Designing a nanobody against the MGS-like domain of carbamoyl phosphate synthase

A tyrosine sits near the very start of the target's chain, offering a broad aromatic ring beside a surface rich in charged side chains. The target was the MGS-like domain of the carbamoyl phosphate synthase large chain from Clostridium perfringens, and the binder was a nanobody. Every structure and outcome described here was computed, and none was measured.

Target sequence: MYTGDKGKTILATIKKHDKKEFMELSKDLDKLGYNFIATTGTANELREAGIDAKEVRRIGEESPNIMDLIKNKEIDLVVNTPTKANDSKRDGFHIRRAAIERNIGVMTSLDTLKALVELQKEGAHNRELEVFNLI

Starting nanobody: QVQLQESGGGLVQAGGSLRLSCAASGITLSGNSIAWYRQTPGKQRERIAIINMQRIINYVDSVKGRFTISRDDAKNTMYLQMNSLIPEDTAVYYCNLRALVGVKFFTFWGRGTQVTVSS

Folding the sequences together gives this model.
């Protein structure tokens, strides 16, 4: 039985066009102590970049899959950059909805993720995955 | 119970060397990611060296060529050899282990050991 500190786990489903930028941000997130769970393509790219990642099966595939991890609250942040493909677009919607229903943060833009990384590098809030409302 | 315990910190003159050790119990280092972090007052904890699960080693630029991370899986101990120390290396040093068990990541920290480099 492991009783260590539960790190911050990111579920990443990143469209091809965004993967280069995501990998650069992931290097910073890795240094900040974030863990990565991703589908096969993204997980392989993370590993090629020297970042440990756990591969997870897609929604609709045999358990455990993405939906199981979200439902069991094993994910702290979802980073999902939408794609135009109909099946992937539908999967993204289900993933985002399931995460929101469970109060898991969802980011659909790498610009938002970059802002989070920059704030955490500066030693701002340790509040998990919250973006400050500057009003 | 997983425990990480650092040793080997202390006071050293600039240009000197120290070797930090981190003994693990309740979990093996083998197959897991190990790292050293350090923290100075008023700053966030910074990862300075890592051996990841694929055994890829990375250092931050400020310690490259001076520090060496290593592991001895038979002794279940990780090390940080610190050479050519400068006053800017003064910090609390923490060992870190990241384990993947099933689909869950677990992160373990040592209590930290002070390294003070005098000019």
């Amino acid at each position: 039985m492991y009783t260590g500190d539960k790190g911050k786990t990111i579920l990443a489903t990143i469209k091809k066009h965004d993967k280069k930028e995501f990998m650069e941000l992931s290097k910073d997130l890795d240094k900040l102590g974030y863990n990565f769970i991703a589908t096969t393509g993204t997980a392989n790219e993370l590993r090629e970049a020297g970042i440990d990642a756990k591969e997870v099966r897609r929604i609709g595939e045999e358990s455990p899959n993405i939906m199981d991890l979200i439902k069991n609250k094993e994910i702290d942040l979802v980073v999902n950059t939408p794609t135009k493909a109909n099946d992937s677009k539908r999967d993204g919607f289900h993933i985002r909805r399931a995460a929101i229903e469970r109060n898991i943060g969802v980011m659909t833009s790498l610009d938002t993720l970059k802002a989070l990384v920059e704030l955490q590098k500066e030693g701002a809030h340790n509040r998990e995955l919250e973006v400050f409302n500057l009003i | 119970q997983v425990q990480l315990q650092e040793s080997g910190g202390g006071l050293v003159q600039a240009g000197g060397s120290l070797r930090l050790s981190c003994a693990a119990s309740g979990i093996t280092l083998s197959g897991n990611s190990i790292a050293w972090y350090r923290q100075t007052p008023g700053k966030q904890r910074e990862r300075i060296a890592i051996i990841n699960m694929q055994r890829i080693i990375n250092y931050v630029d400020s310690v490259k060529g001076r520090f060496t991370i290593s592991r001895d899986d038979a002794k279940n101990t990780m090390y940080l050899q610190m050479n050519s120390l400068i006053p800017e290396d003064t910090a609390v040093y923490y060992c870190n282990l990241r384990a993947l068990v099933g689909v869950k990541f677990f992160t373990f920290w040592g209590r930290g050991t002070q390294v003070t480099v005098s000019s």

Residues are numbered sequentially along each chain, without an antibody numbering scheme. In the starting model, the binder's Val2, Ile27, Val101, Phe106 and Phe108 gathered around that tyrosine, the target's Tyr2. The binder's CDR2 loop lay against target Arg47, Gly50 and Asp52, while CDR3 reached target Asp30, Asn35, Lys54 and Glu74. Each trial mutated the template, meaning the best design so far.

Trial 1 combined G102S and F105V in CDR3, and predicted affinity decreased sharply. Ser102 made a backbone hydrogen bond to target Lys54, which the glycine had only grazed. Phe105 had rested against target Asn35 and Lys54, but the shorter valine reached only Asn35. The new bond may have been poor compensation for the lost ring, though the two mutations were not separated.

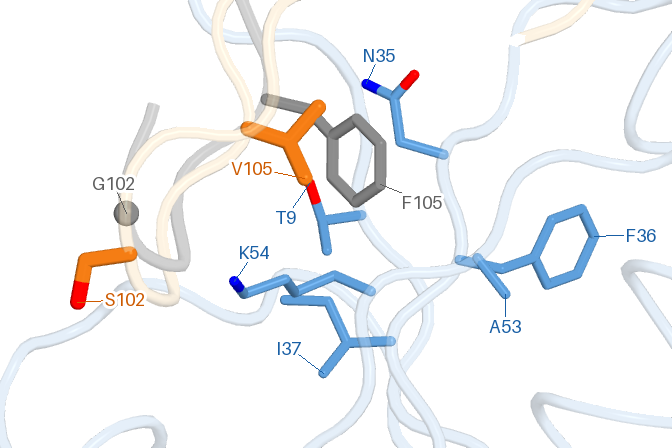
F105V and G102S near target Asn35 and Lys54, with old side chains in gray, new ones in orange and target residues in blue. Only one of the repeated predictions is pictured each time, with dashes for its possible hydrogen bonds; a bond that most other predictions lack is treated as absent in the text.

Trial 2 introduced I56K in CDR2 and scored level with the template. Ile56 had scarcely met target Gly50, whereas the lysine hydrogen-bonded to the backbone of target Glu48. An exposed hydrogen bond competes with water, which may be why it added nothing.

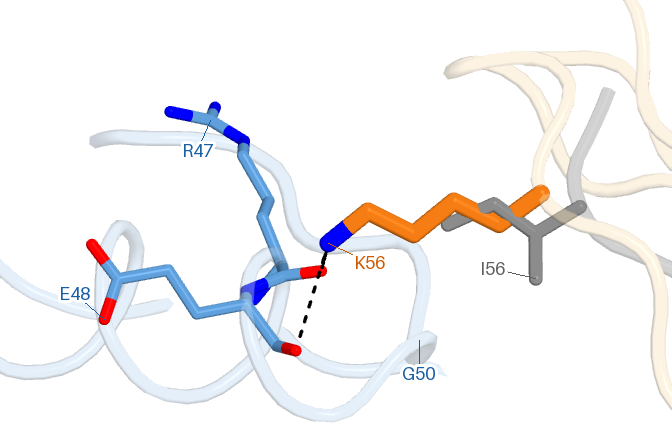
I56K with target Arg47, Glu48 and Gly50.

In trial 3, the CDR3 mutation R98V brought a large decrease in predicted affinity. Arg98 had formed a salt bridge with target Asp30 and a hydrogen bond with Asn35. Valine has neither the charge nor the reach for these, and the variant could not be placed reliably on the target. The arginine therefore looked like an anchor.

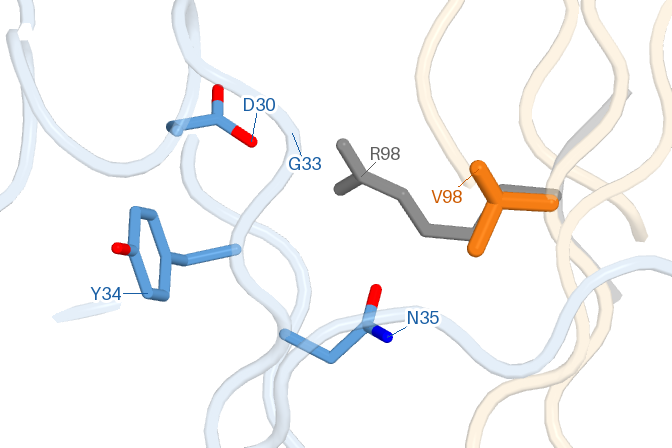
R98V laid onto the earlier design's pose, with target Asp30, Tyr34 and Asn35.

Trial 4 made G26R in CDR1, leaving predicted affinity about the same. The glycine had only brushed target Tyr2, and the arginine found no lasting partner, presumably remaining in solvent.

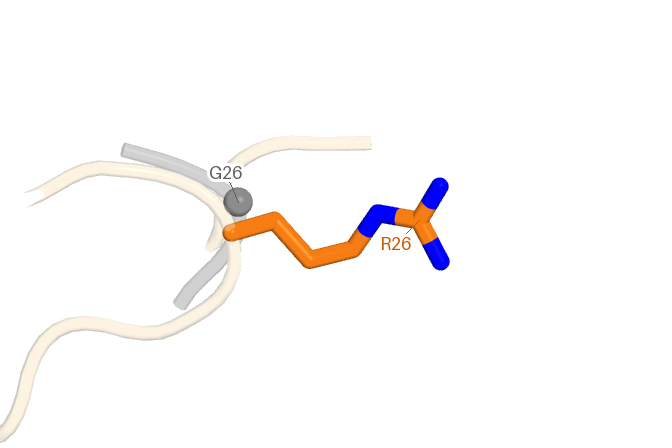
G26R, with no target residue near enough to be drawn.

Trial 5 paired N52D in CDR2 with V101S in CDR3 and scored far below the template. The binder's Asn52 had hydrogen-bonded to the backbone of target Gly50 and lain against target Asp52, while Val101 had touched Tyr2. No dependable binding arrangement emerged for the variant. Placing one carboxylate beside another plausibly caused repulsion, but the lost valine could also have contributed.

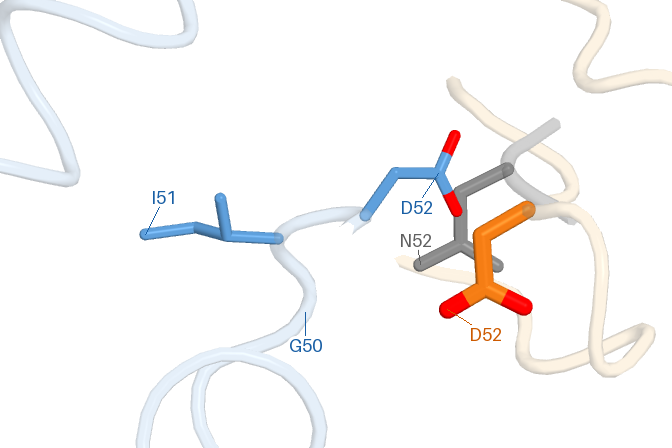
N52D with target Gly50, Ile51 and Asp52.

With I27V in CDR1, trial 6 produced no appreciable change in predicted affinity. Ile27 had leaned on target Tyr2, and valine, one carbon shorter, no longer held that contact. It apparently contributed little.

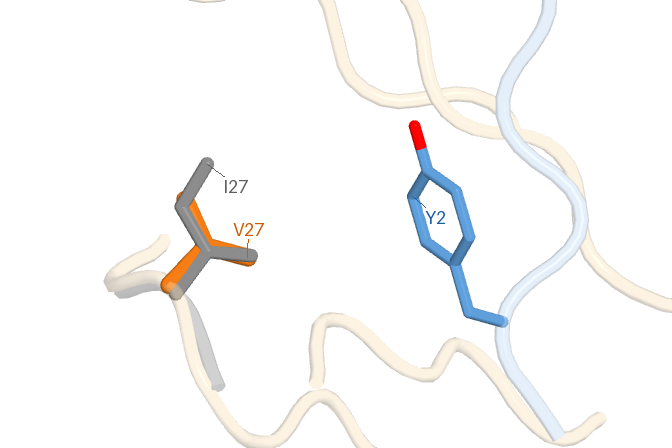
I27V with target Tyr2.

Trial 7 tested F105D alone, and predicted affinity decreased steeply. The nanobody took up a different pose, in which Asp105 touched target Lys54 but no longer Asn35. An aspartate might seem a natural partner for lysine, yet no salt bridge appeared. The ring's broad nonpolar surface was probably worth more here than an opposite charge.

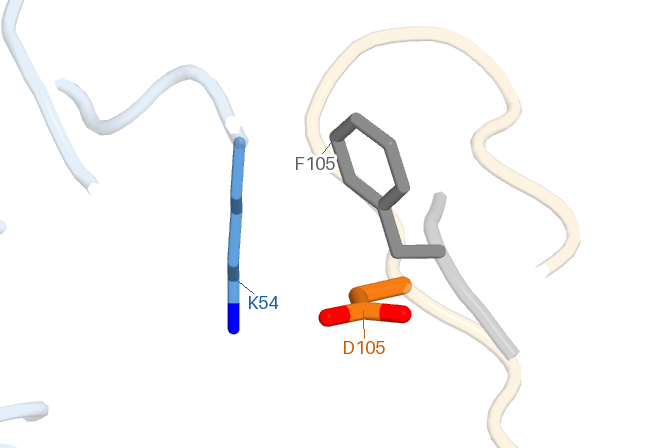
F105D with target Lys54, the old binder laid onto the new pose.

Trial 8 combined I56K with F106Y in CDR3 and scored about even with the template. Lys56 again bonded to the backbone of target Glu48. Phe106 had touched target Tyr2, while the more polar tyrosine made no consistent contact. Once more, a contact with Tyr2 seemed dispensable.

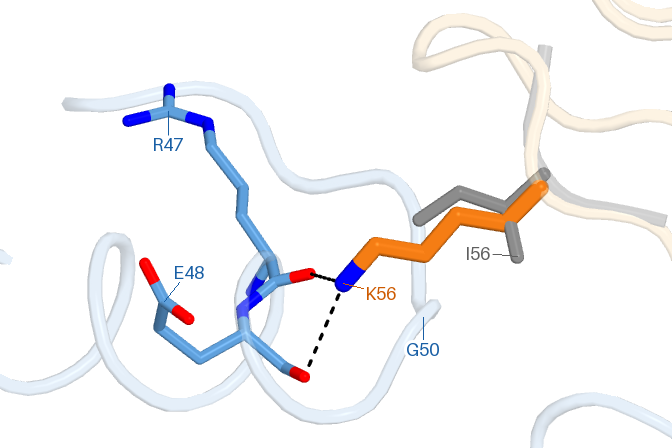
I56K with target Arg47, Glu48 and Gly50.

Trial 9 brought together Q54A in CDR2 and K104R in CDR3, and predicted affinity increased. Gln54 had lain against target Arg47 and hydrogen-bonded to its backbone; alanine gave this up and only skimmed target Asp52. Lys104 had simply touched target Glu74, but arginine added a salt bridge, for which its flat guanidinium group is well suited. The binder's Ile56 also settled against target Gly50, and Val103 against Glu74. The salt bridge is an appealing explanation, although neither mutation was tested alone. Both were carried into the new template.

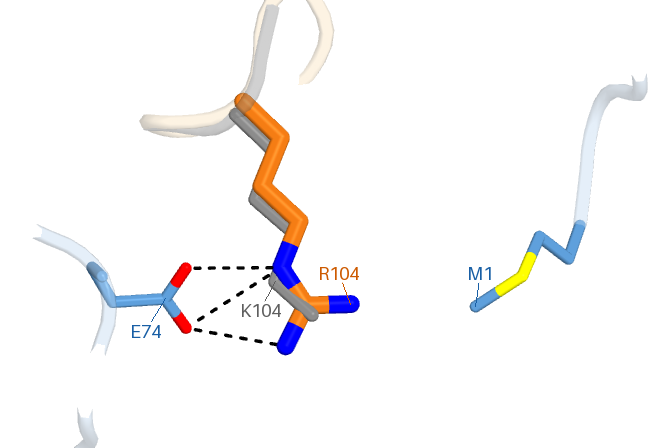
K104R with target Met1 and Glu74.

Trial 10, with R104W and F108S in CDR3, scored far below this template. Tryptophan touched target Asn72 and Glu74 but could not form the salt bridge. Phe108 had covered target Tyr2 and Thr3, whereas serine hardly reached Gly4. A charge pair and an aromatic contact vanished together, and either loss could have mattered.

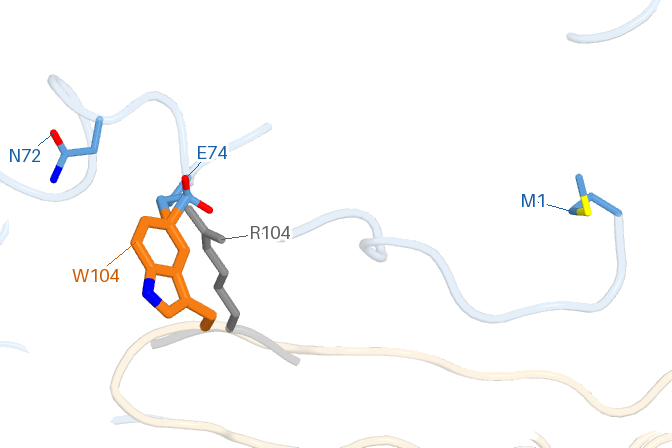
R104W with target Met1, Asn72 and Glu74.

Trial 11 made F105M by itself, with a large decrease in predicted affinity. The phenylalanine had spanned target Asn35, Ala53 and Lys54, and methionine retained only Asn35. The binder's Arg104 also came near target Lys6, a like charge. Since methionine is hydrophobic but flexible, the result suggested that this spot favored a flat, rigid ring over hydrophobicity alone.

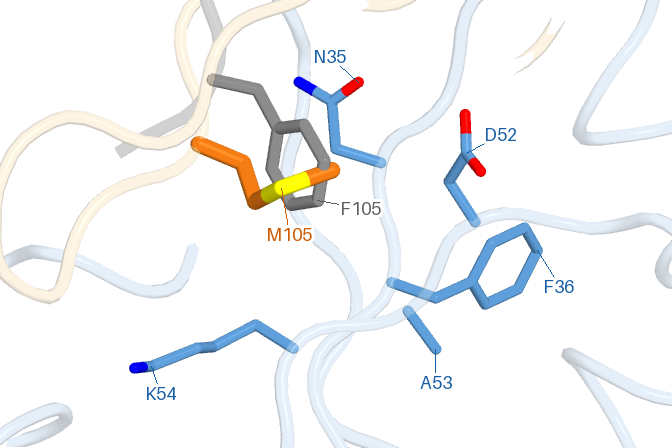
F105M with target Asn35, Asp52, Ala53 and Lys54.

In trial 12, M53R in CDR2 and L100Q in CDR3 left predicted affinity essentially unchanged. Arg53 kept the methionine's contact and backbone hydrogen bond with target Asp52, without adding a salt bridge. Gln100 lay against target Lys54 as leucine had. Meanwhile, the binder's Phe105 traded target Ala53 and Lys54 for Gly7 and Thr9, hinting that the ring mattered more than its exact partners.

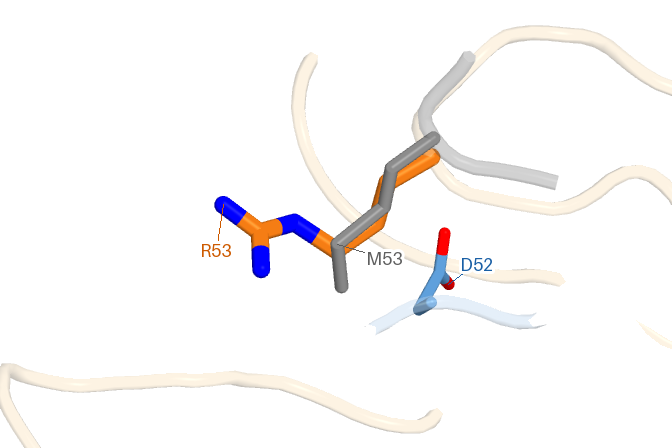
M53R with target Asp52.

Trial 13 made N52S in CDR2, and the variant scored above the template. Serine gave up the asparagine's hydrogen bond to target Gly50 and its contact with target Asp52, simply resting against Gly50. Other binder residues closed in on that aspartate: Ser33 hydrogen-bonded to it, and Arg98 and Phe105 pressed against it. A smaller, neutral side chain seems to have made room for better partners. N52S was kept in the template.

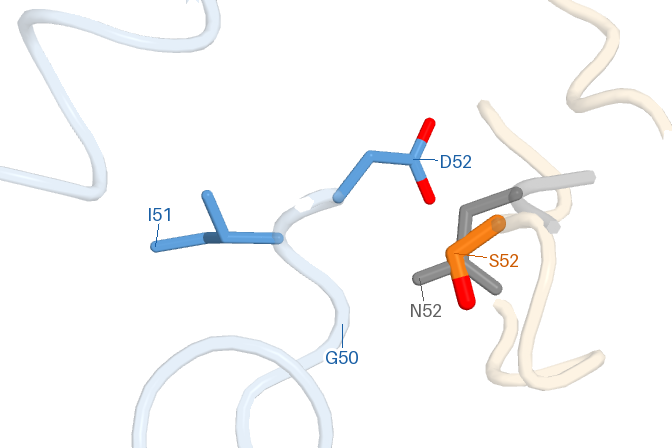
N52S with target Gly50, Ile51 and Asp52.

Trial 14 combined R98F and F106N in CDR3, and predicted affinity decreased greatly. In the template, Arg98 now formed salt bridges with both target Asp30 and Asp52. Phenylalanine could pair with neither, and it met target Lys54 in a different pose. Asn106 lost the faint contact that Phe106 had with target Asp5. Given trial 3, the missing arginine was the likelier cause.

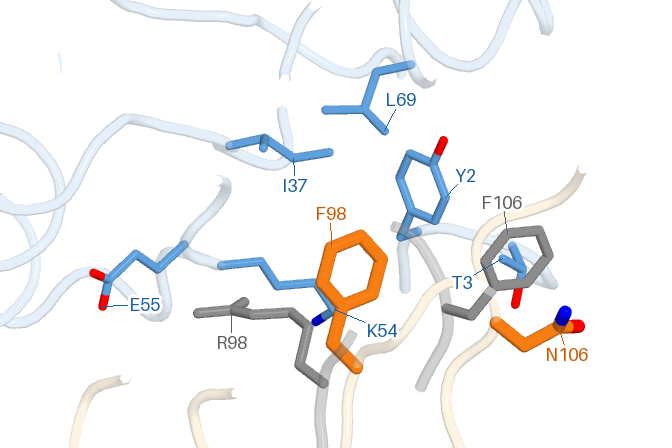
R98F and F106N, the old binder laid onto the new pose, with target Tyr2, Thr3, Ile37 and Lys54.

Trial 15 paired A54V in CDR2 with F105W in CDR3 and scored below the template. Val54 made firmer contact with target Arg47 than alanine had. Trp105 retained target Asn35, Asp52 and Ala53 and added a backbone hydrogen bond with Gly7, but lost Lys54. The binder's Arg98 exchanged its salt bridge to target Asp52 for a hydrogen bond to Asn35. The larger ring may have crowded the arginine, although the valine's share is unknown.

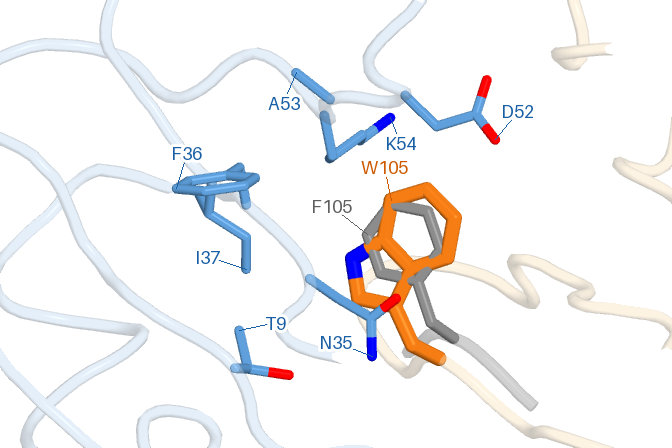
F105W with target Thr9, Asn35, Asp52, Ala53 and Lys54.

In trial 16, R104S and F108I in CDR3 decreased predicted affinity. Serine replaced the salt bridge to target Glu74 with a hydrogen bond. Isoleucine barely reached target Gly4, where Phe108 had covered Thr3 and Gly4. The decrease was milder than in trial 10, perhaps because some polar and nonpolar character survived at the respective positions, but the templates also differed.

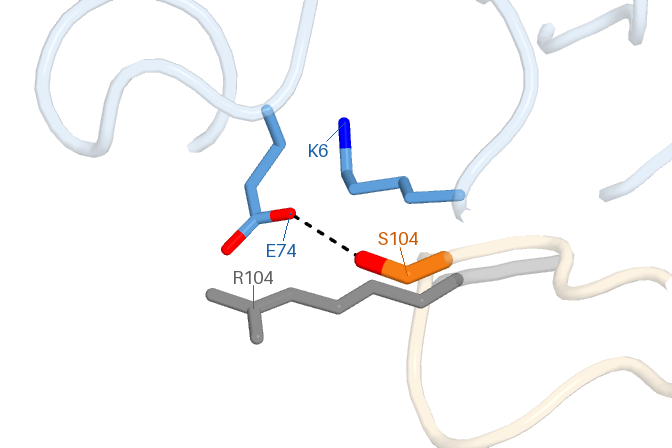
R104S with target Lys6 and Glu74.

Trial 17 introduced S33N in CDR1 and F105L in CDR3, and the result scored far below the template. Asn33 kept a hydrogen bond to target Asp52 and added one to the backbone of Ala53. The pose shifted, however, and Leu105 left the ring's site, bonding through its backbone to target Glu74. The binder's Ser52 and Met53 lost their contact with target Gly50 and backbone bond to Asp52, respectively. This fitted the earlier results at position 105, though Asn33 may have contributed to the shift.

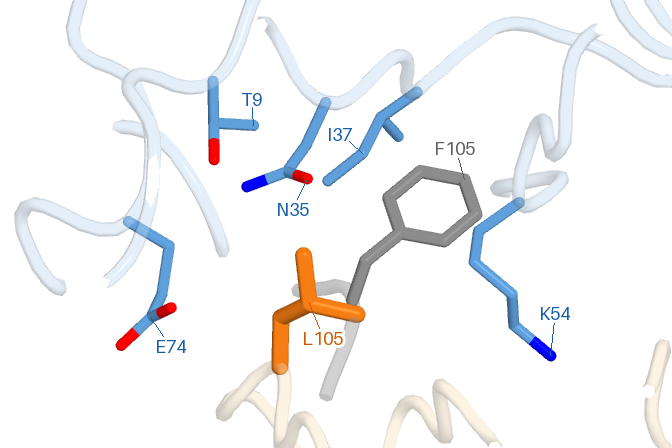
F105L, the old binder laid onto the new pose, with target Asn35, Ile37, Lys54 and Glu74.

With R98Q and F105Q in CDR3, trial 18 gave a steep decrease in predicted affinity. Glutamine could supply neither the charge that paired with target Asp30 and Asp52 nor the ring that lay across Asn35, Asp52, Ala53 and Lys54. The model settled on no credible arrangement, consistent with the cost of replacing either residue alone.

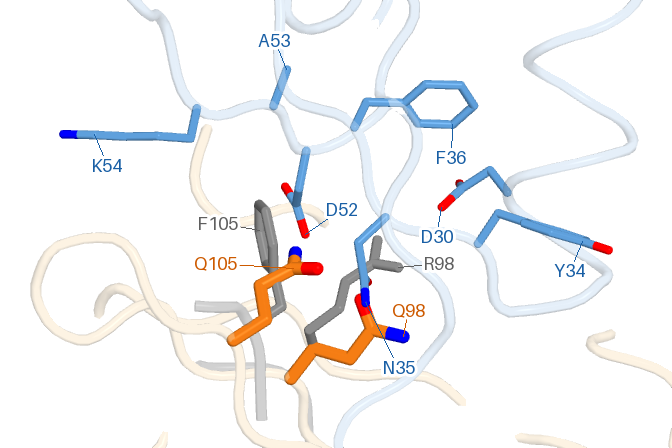
R98Q and F105Q laid onto the earlier design's pose, with target Asp30, Asn35, Asp52 and Lys54.

The best design overall came from trial 13 and carried N52S, Q54A and K104R. It scored far above the starting nanobody, and its interface was predicted with confidence.

Final nanobody: QVQLQESGGGLVQAGGSLRLSCAASGITLSGNSIAWYRQTPGKQRERIAIISMARIINYVDSVKGRFTISRDDAKNTMYLQMNSLIPEDTAVYYCNLRALVGVRFFTFWGRGTQVTVSS

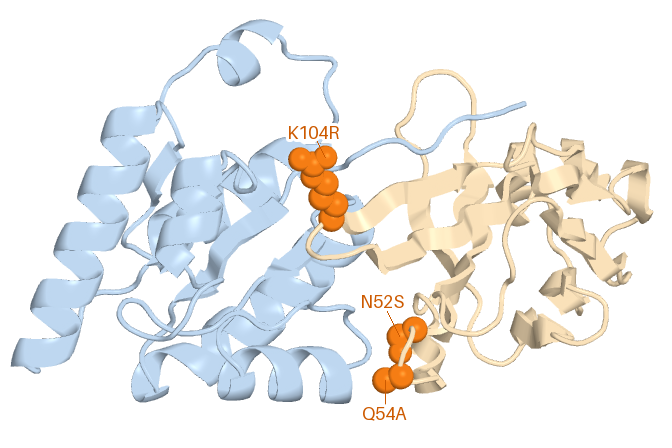
The final complex, with the target in pale blue, the binder in pale orange and the side chains that differ from the start as orange spheres.

For this target, the predictions favor a binder anchored by Arg98, paired with target Asp30 and Asp52, and by Phe105, lying across target Asn35 and the stretch from Asp52 to Lys54. They favor a small, neutral residue at binder position 52, apparently leaving target Asp52 open to Ser33 and Arg98. They also lean toward Arg104 opposite target Glu74, alanine at binder position 54 and Phe108 against target Thr3 and Gly4, though that evidence came only from paired mutations. Binder positions 26, 27, 53, 56, 100 and 106 each tolerated a substitution, and the conspicuous target Tyr2 was not among the final design's main contacts. The predictions argue against removing the charge at binder position 98, replacing the ring at 105 with an aliphatic or polar side chain and, more tentatively, placing an acidic residue beside target Asp52.